# Designing a nanobody against a glyoxalase-like domain protein

The target is a glyoxalase-like domain protein from Alphaproteobacteria.

Target sequence: MFDHVEFTVSDISAAYAFYAPIFTAIGAEVAFFDVGAGELGIEMGGVTAFLITEGKATKPHLHICFKATGKKVVETAYQGAITGGGRCNGGPGYRDHYEPGYYAAYVFDPDGHNIEILFREPQC

Starting nanobody, numbered sequentially along the chain: QVQLVESGGGLVRTGGSLRLSCAASGSDSTIRLAKWYRQAPGLQREWIATILSSGKTKYASSVEGRFTGSRENEETVYLYLNNLEPEDTAVYYCEVKIRGRFGFYWGQGTQVTVSS

Here is the predicted structure of the unmutated complex.
Amino acid sequence: MFDHVEFTVSDISAAYAFYAPIFTAIGAEVAFFDVGAGELGIEMGGVTAFLITEGKATKPHLHICFKATGKKVVETAYQGAITGGGRCNGGPGYRDHYEPGYYAAYVFDPDGHNIEILFREPQC
Amino acid sequence: QVQLVESGGGLVRTGGSLRLSCAASGSDSTIRLAKWYRQAPGLQREWIATILSSGKTKYASSVEGRFTGSRENEETVYLYLNNLEPEDTAVYYCEVKIRGRFGFYWGQGTQVTVSS
Repeated sequence: MFDHVEFTVSDISAAYAFYAPIFTAIGAEVAFFDVGAGELGIEMGGVTAFLITEGKATKPHLHICFKATGKKVVETAYQGAITGGGRCNGGPGYRDHYEPGYYAAYVFDPDGHNIEILFREPQC
Repeated sequence: QVQLVESGGGLVRTGGSLRLSCAASGSDSTIRLAKWYRQAPGLQREWIATILSSGKTKYASSVEGRFTGSRENEETVYLYLNNLEPEDTAVYYCEVKIRGRFGFYWGQGTQVTVSS
């Protein structure tokens, strides 16, 4: 679906600490990180790129949901984001009032972007 | 202004090898992320390799083991094409993220033709 996404954050080092553990948990990889230039690039699958630059943080605040391959991935990403300076907006757990098997976590990045990590359980 | 040029294409026999080059020029032309694509006539563009700033490279399954990506320096990357087959005939493109620049830059492409 996405070829690439680019947005701005107020502090690239803070963004690295927050986003890197999330992307690692979902199977993406840091493609480049340069504090002096204020740049962070994430790559997944050879094609998809998330590009983050330092500047005036993107407004209004974003909501981005990343797909996870399992509940443990949701939990690992959430914990990494919290340790990396995120602020909890809903811990890992089922949201069955949305749909059965909707397992998600929500965390604000340092600029207040609402980041969701989601695993949809296969239904028998 | 940054300019991006692919080169090294040509006509080779089946089993032959080529080295493609992707070079950025202009002021402050550091390549952060490079992707190689190819497009055969009448087909959609196909991703084939991605080279990270560290030099680590990822490949499409169609070329893994035959093609090798590498970084020459901050402004130039290569794609080594080995054991070429007629199905590898295409225009080869690089798409790059340049330090400090918005979006991606594409080259004009370099033609690779593999004869029987």

All structures and binding effects described here are computed rather than measured.

## Step 1

What does R99M do in CDR3? It is predicted to weaken binding, so the starting design remains the baseline. The binder's Arg99 rests against Ala37 in a target helix, while the methionine variant has no reliable modelled pose. Positive charge may matter beside the target's nearby Asp34 and Glu39.

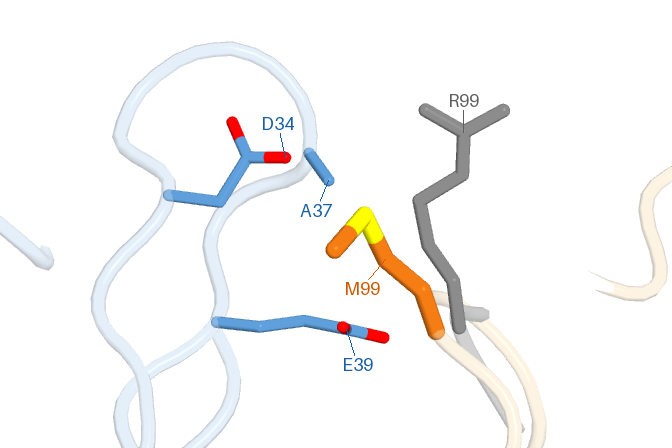
R99M overlaid on the earlier pose near target Asp34, Ala37 and Glu39, with the old side chain gray, the new one orange and target residues blue. In every panel, a dashed line is a polar contact in that particular model; a bond that most other predictions lack is treated as absent in the text.

## Step 2

How does R32Q+S53K, spanning CDR1 and CDR2, fare? The pair is predicted to strengthen binding and becomes the baseline. Gln32 replaces arginine's salt bridges to target Asp34 and Glu39 with hydrogen bonds, still touching target Phe32. Lys53 keeps the backbone pairing with target Ala31 and the Phe32 contact, but loses serine's side-chain hydrogen bond.

Meanwhile, the binder's Lys97 gains a salt bridge to target Glu39, and its Arg99 reaches Asp34. CDR3 may benefit from access to these acids, though neither substitution can be credited alone.

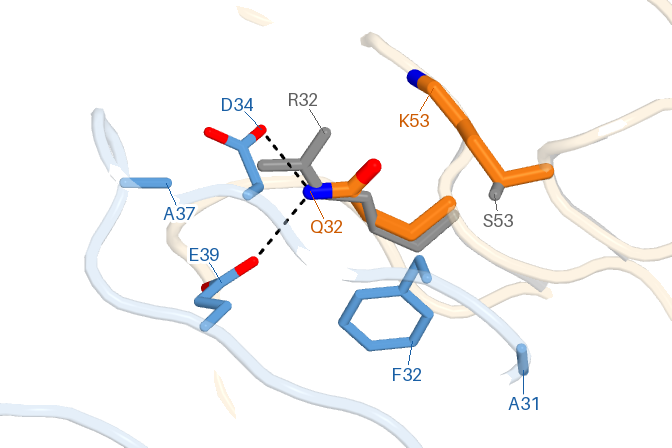
R32Q+S53K beside target Ala31, Phe32, Asp34 and Glu39.

## Step 3

What follows from F104Q in CDR3? This variant is expected to be a weaker binder and is set aside. The binder's Phe104 lies against target His4 and Leu51. Glutamine keeps only His4, and the binder's Lys97 also loses Leu51. A polar amide probably covers this greasy strand surface poorly.

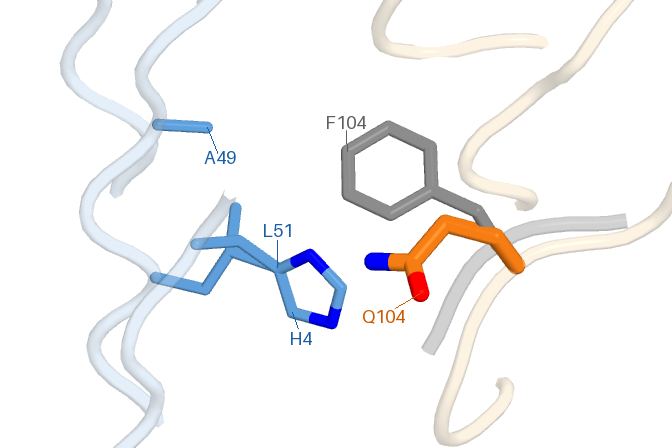
F104Q with target His4, Ala49 and Leu51.

## Step 4

How does Q32L change things in CDR1? It is predicted to weaken binding greatly, and Gln32 stays. The variant cannot be placed on the target with confidence. Leucine cannot donate glutamine's hydrogen bonds to target Asp34 and Glu39, a likely cost.

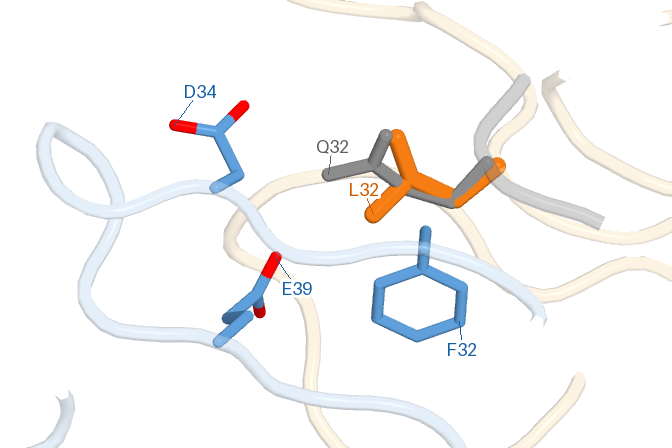
Q32L near target Phe32, Asp34 and Glu39.

## Step 5

What is the effect of L52M in CDR2? Predicted binding is essentially unchanged, so the baseline keeps leucine. Both side chains touch target Glu29, Ala31 and Glu43, suggesting that a flexible hydrophobic residue of similar size does the same job.

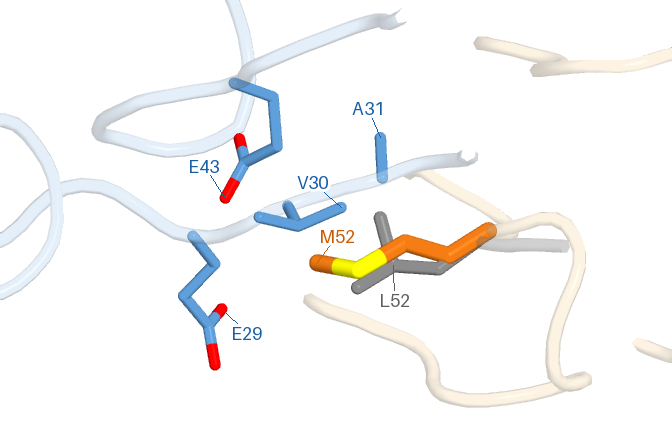
L52M among target Glu29, Ala31 and Glu43.

## Step 6

What does F102W+F104L do to the CDR3 contacts? Binding is expected to stay about the same, and the pair is not adopted. Trp102 keeps phenylalanine's contact with target Glu6 and extends to Phe7 and Thr8, while Leu104 still meets target His4 and Leu51. The wider contact brings no net gain, although opposing effects could be cancelling.

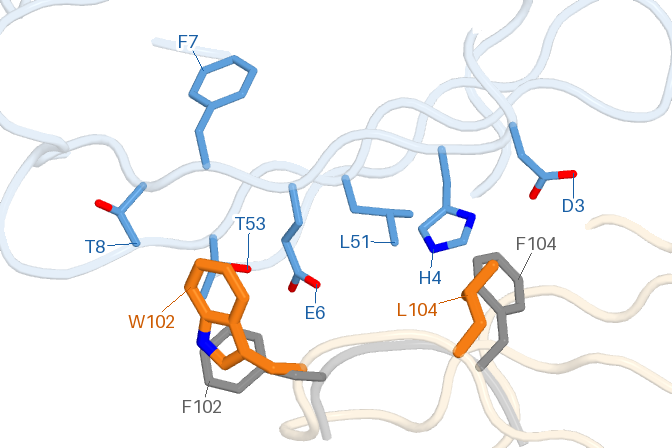
F102W+F104L along target His4, Glu6, Phe7, Thr8 and Leu51.

## Step 7

What happens with T50S+F104Y, in CDR2 and CDR3? A much weaker binder is expected, with no dependable pose, so neither is kept. The baseline's Thr50 touches the target's loop residue Gly46 and hydrogen-bonds to its backbone, while Phe104 covers target His4 and Leu51. Serine removes a methyl group and tyrosine adds a hydroxyl; either could be responsible.

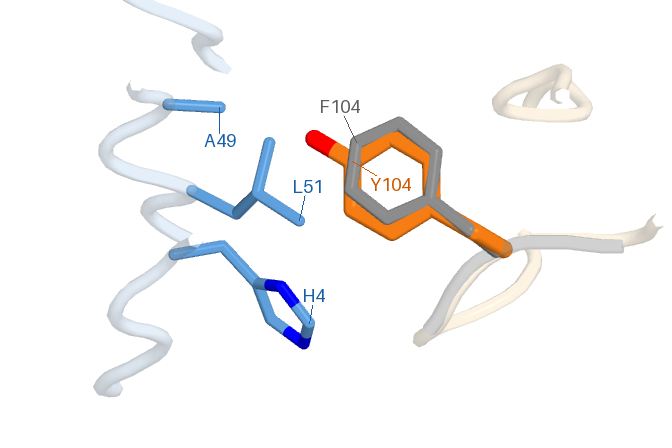
F104Y overlaid on the earlier pose near target His4, Ala49 and Leu51.

## Step 8

Where does L52W+F102L lead? It is predicted to weaken binding sharply, leaving the baseline in place. No convincing complex emerges. Tryptophan adds bulk where the binder's Leu52 meets target Glu29, Ala31 and Glu43, and leucine removes the ring beside target Glu6. This step cannot separate the two effects.

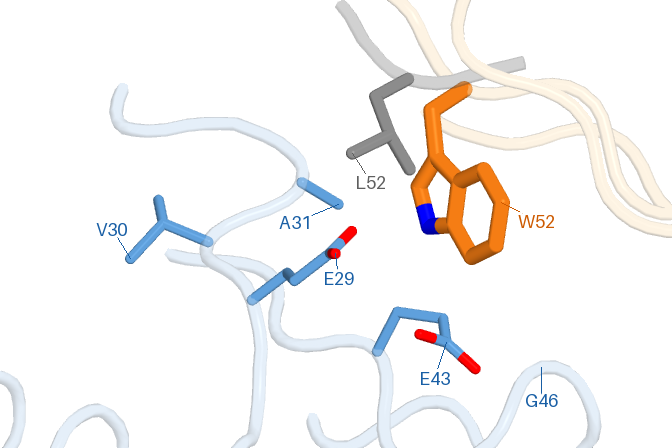
L52W near target Glu29, Ala31, Glu43 and Gly46.

## Step 9

What about Q32R, which restores the original CDR1 residue? The result is expected to be a far weaker binder, so Gln32 stays. Its hydrogen bonds to target Asp34 and Glu39 give way to an uncertain pose, even though arginine formed salt bridges there at the start. This variant differs from the start only by Lys53, so the binder's Arg32 and Lys53 may be incompatible, perhaps through crowded positive charge.

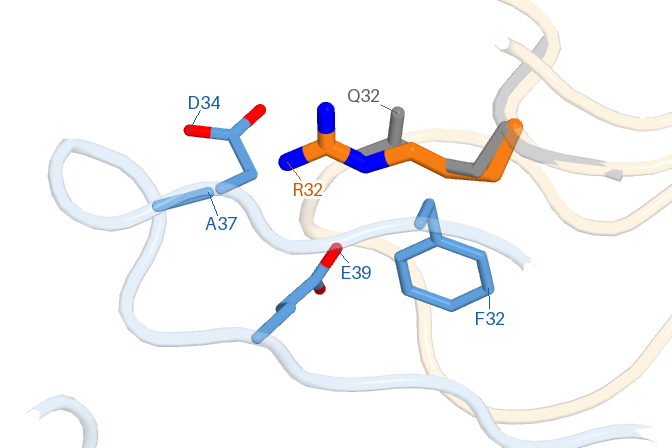
Q32R overlaid on the earlier pose near target Phe32, Asp34 and Glu39.

## Step 10

How does L52W behave alone? It is predicted to weaken binding severely and is dropped. Again the pose is unreliable, so this substitution suffices to account for step 8. The site by target Glu29, Ala31 and Glu43 seems to accommodate leucine or methionine but not a bulky double ring.

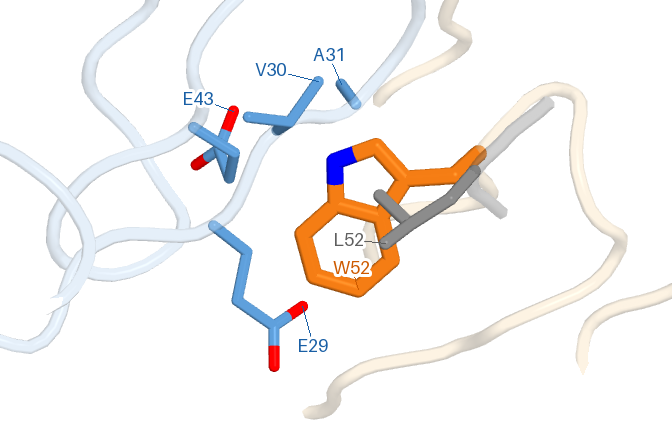
L52W beside target Glu29, Val30, Ala31 and Glu43.

## Step 11

What does K97I bring to CDR3? Weaker binding is predicted, and lysine is retained. Isoleucine preserves the contacts with target Phe32 and Leu51 but loses the salt bridge to Glu39. Lysine apparently serves twice, with its carbon chain against the hydrophobic residues and its charged tip at the acid.

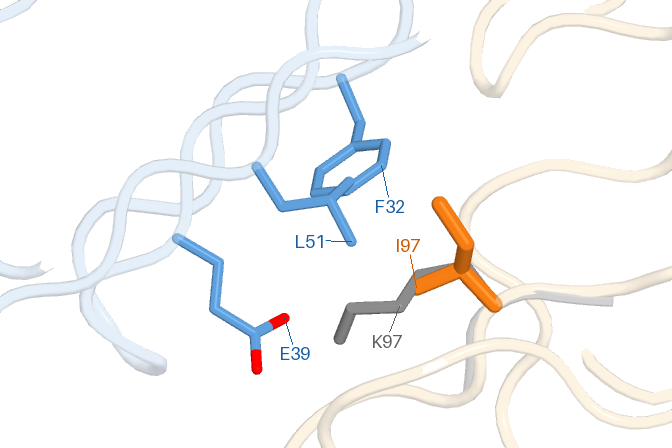
K97I with target Phe32, Glu39 and Leu51.

## Step 12

What comes of L33A in CDR1? The variant is expected to be a much weaker binder and is discarded. The binder's Leu33 sits against target Ala31 and Phe32, whereas the alanine variant has no trustworthy pose. A lone methyl group probably leaves this hydrophobic patch uncovered.

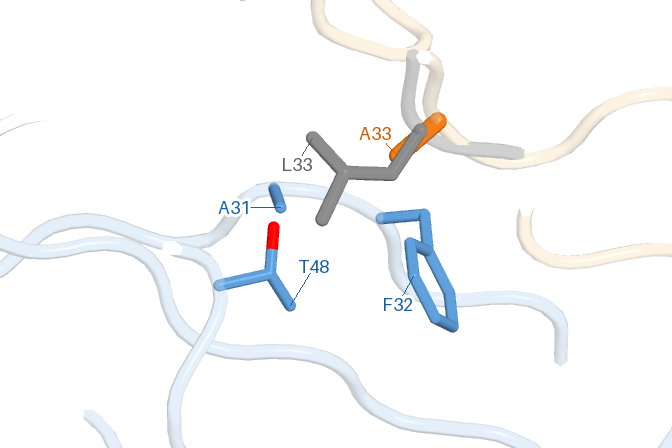
L33A near target Ala31, Phe32 and Thr48.

## Step 13

And L33V at the same position? It too is predicted to weaken binding greatly, so Leu33 remains. The placement is again uncertain. Valine is hydrophobic but shorter and branched nearer the backbone, suggesting that target Ala31 and Phe32 call for leucine's reach and shape.

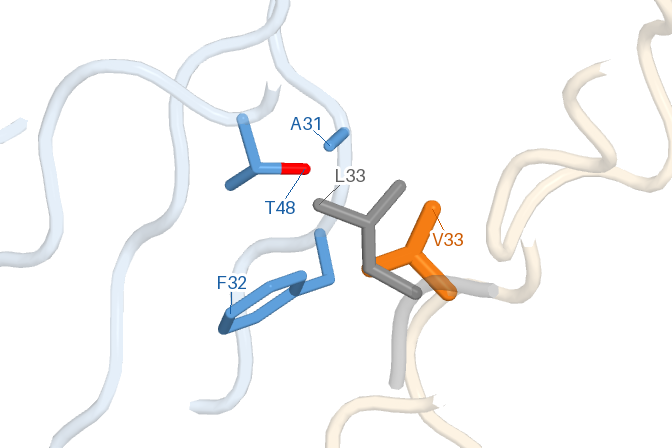
L33V near target Ala31, Phe32 and Thr48.

## Step 14

How does T50N play out in CDR2? It is predicted to strengthen binding and joins the baseline. Asn50 keeps threonine's contact and hydrogen bond with target Gly46, and adds a hydrogen bond to target Glu43. The binder's Lys58 also comes against target Glu29, while its framework Trp47 loses a hydrogen bond to Gly46. The amide's ability to link loop and strand plausibly outweighs that loss.

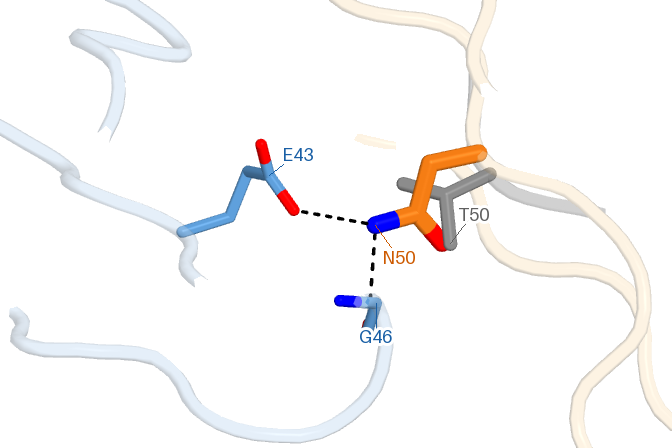
T50N with target Glu43 and Gly46.

## Step 15

What is the result of Q32Y+N50L? This is expected to be a far weaker binder, and the baseline stands. Tyr32 still touches target Phe32 and hydrogen-bonds to Asp34 and Glu39. Leu50 touches target Glu43 and Gly46 but cannot hydrogen-bond to them, although the binder's Trp47 regains its bond to Gly46.

Elsewhere, the binder's Leu33 loses target Ala31, Leu52 loses Glu29, and Lys53 loses its backbone pairing with Ala31. The binder seems displaced from that strand, and either substitution could be the cause.

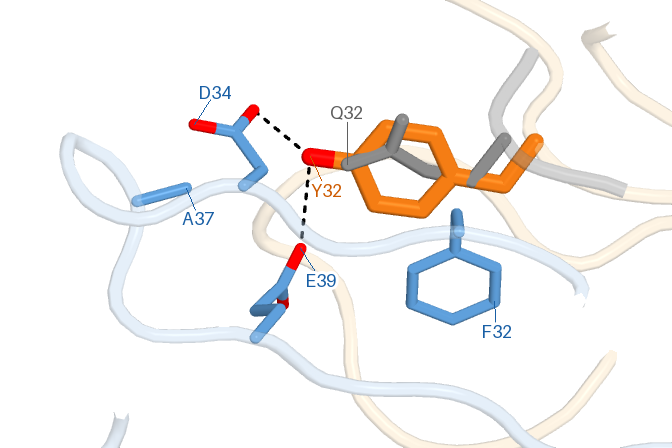
Q32Y near target Phe32, Asp34, Ala37 and Glu39.

## Step 16

What does F102R do in CDR3? It is predicted to strengthen binding and enters the baseline. Phenylalanine only leans against target Glu6, while arginine keeps that contact and adds a salt bridge. Complementary charge probably suits this acid better than an aromatic ring does.

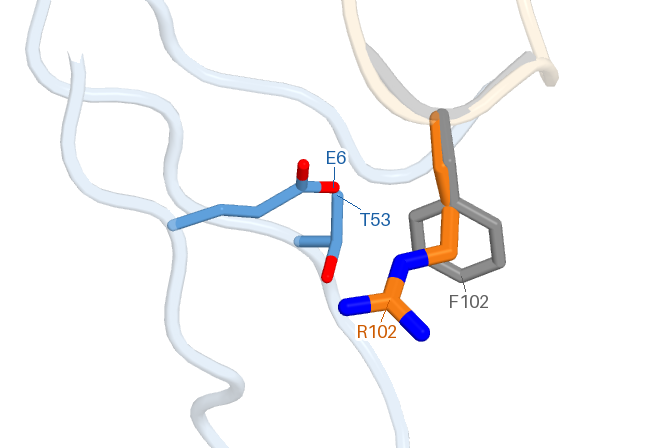
F102R with target Glu6 and Thr53.

## The resulting design

The best design carries R32Q+T50N+S53K+F102R. It has a confidently modelled interface and is expected to be a much stronger binder than the start.

Final sequence: QVQLVESGGGLVRTGGSLRLSCAASGSDSTIQLAKWYRQAPGLQREWIANILKSGKTKYASSVEGRFTGSRENEETVYLYLNNLEPEDTAVYYCEVKIRGRRGFYWGQGTQVTVSS

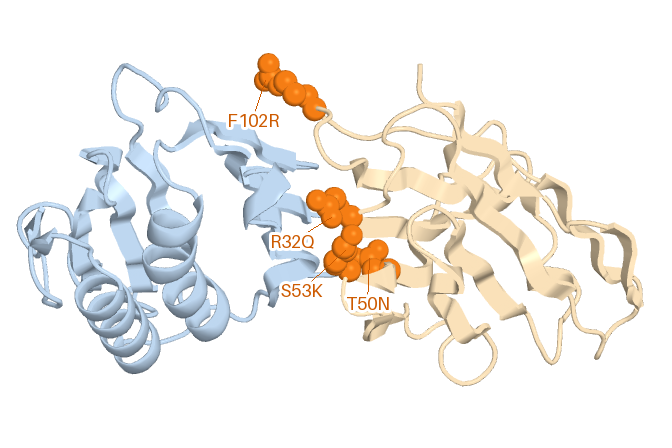
The final complex, with the target pale blue, the binder pale orange and side chains that differ from the start as orange spheres.

## What this target wants from a binder

The predictions favor hydrophobic side chains of the right size on the target's strands. These are leucine at binder position 33 against target Ala31 and Phe32, leucine or methionine at 52 beside Ala31, and phenylalanine at 104 over His4 and Leu51. Leucine at 104 is tolerated in the one pairing tried.

For the surrounding acids, they favor positive charge in CDR3: Lys97 at target Glu39, Arg99 at Asp34 and Arg102 at Glu6. The binder's Lys56 and Lys58 also form salt bridges in the Glu29 and Glu43 region, though neither is varied. Neutral amides are preferred at binder position 32, facing target Asp34 and Glu39, and at 50, linking Glu43 and Gly46. The backbone of binder position 53 pairs with target Ala31.

The predictions argue against shortening the binder's Leu33, placing tryptophan at 52 or glutamine at 104, and removing the charge at 97 or 99. At position 32 they disfavor leucine, and also arginine when Lys53 is present, so even on this acidic surface, added positive charge depends on its neighbors.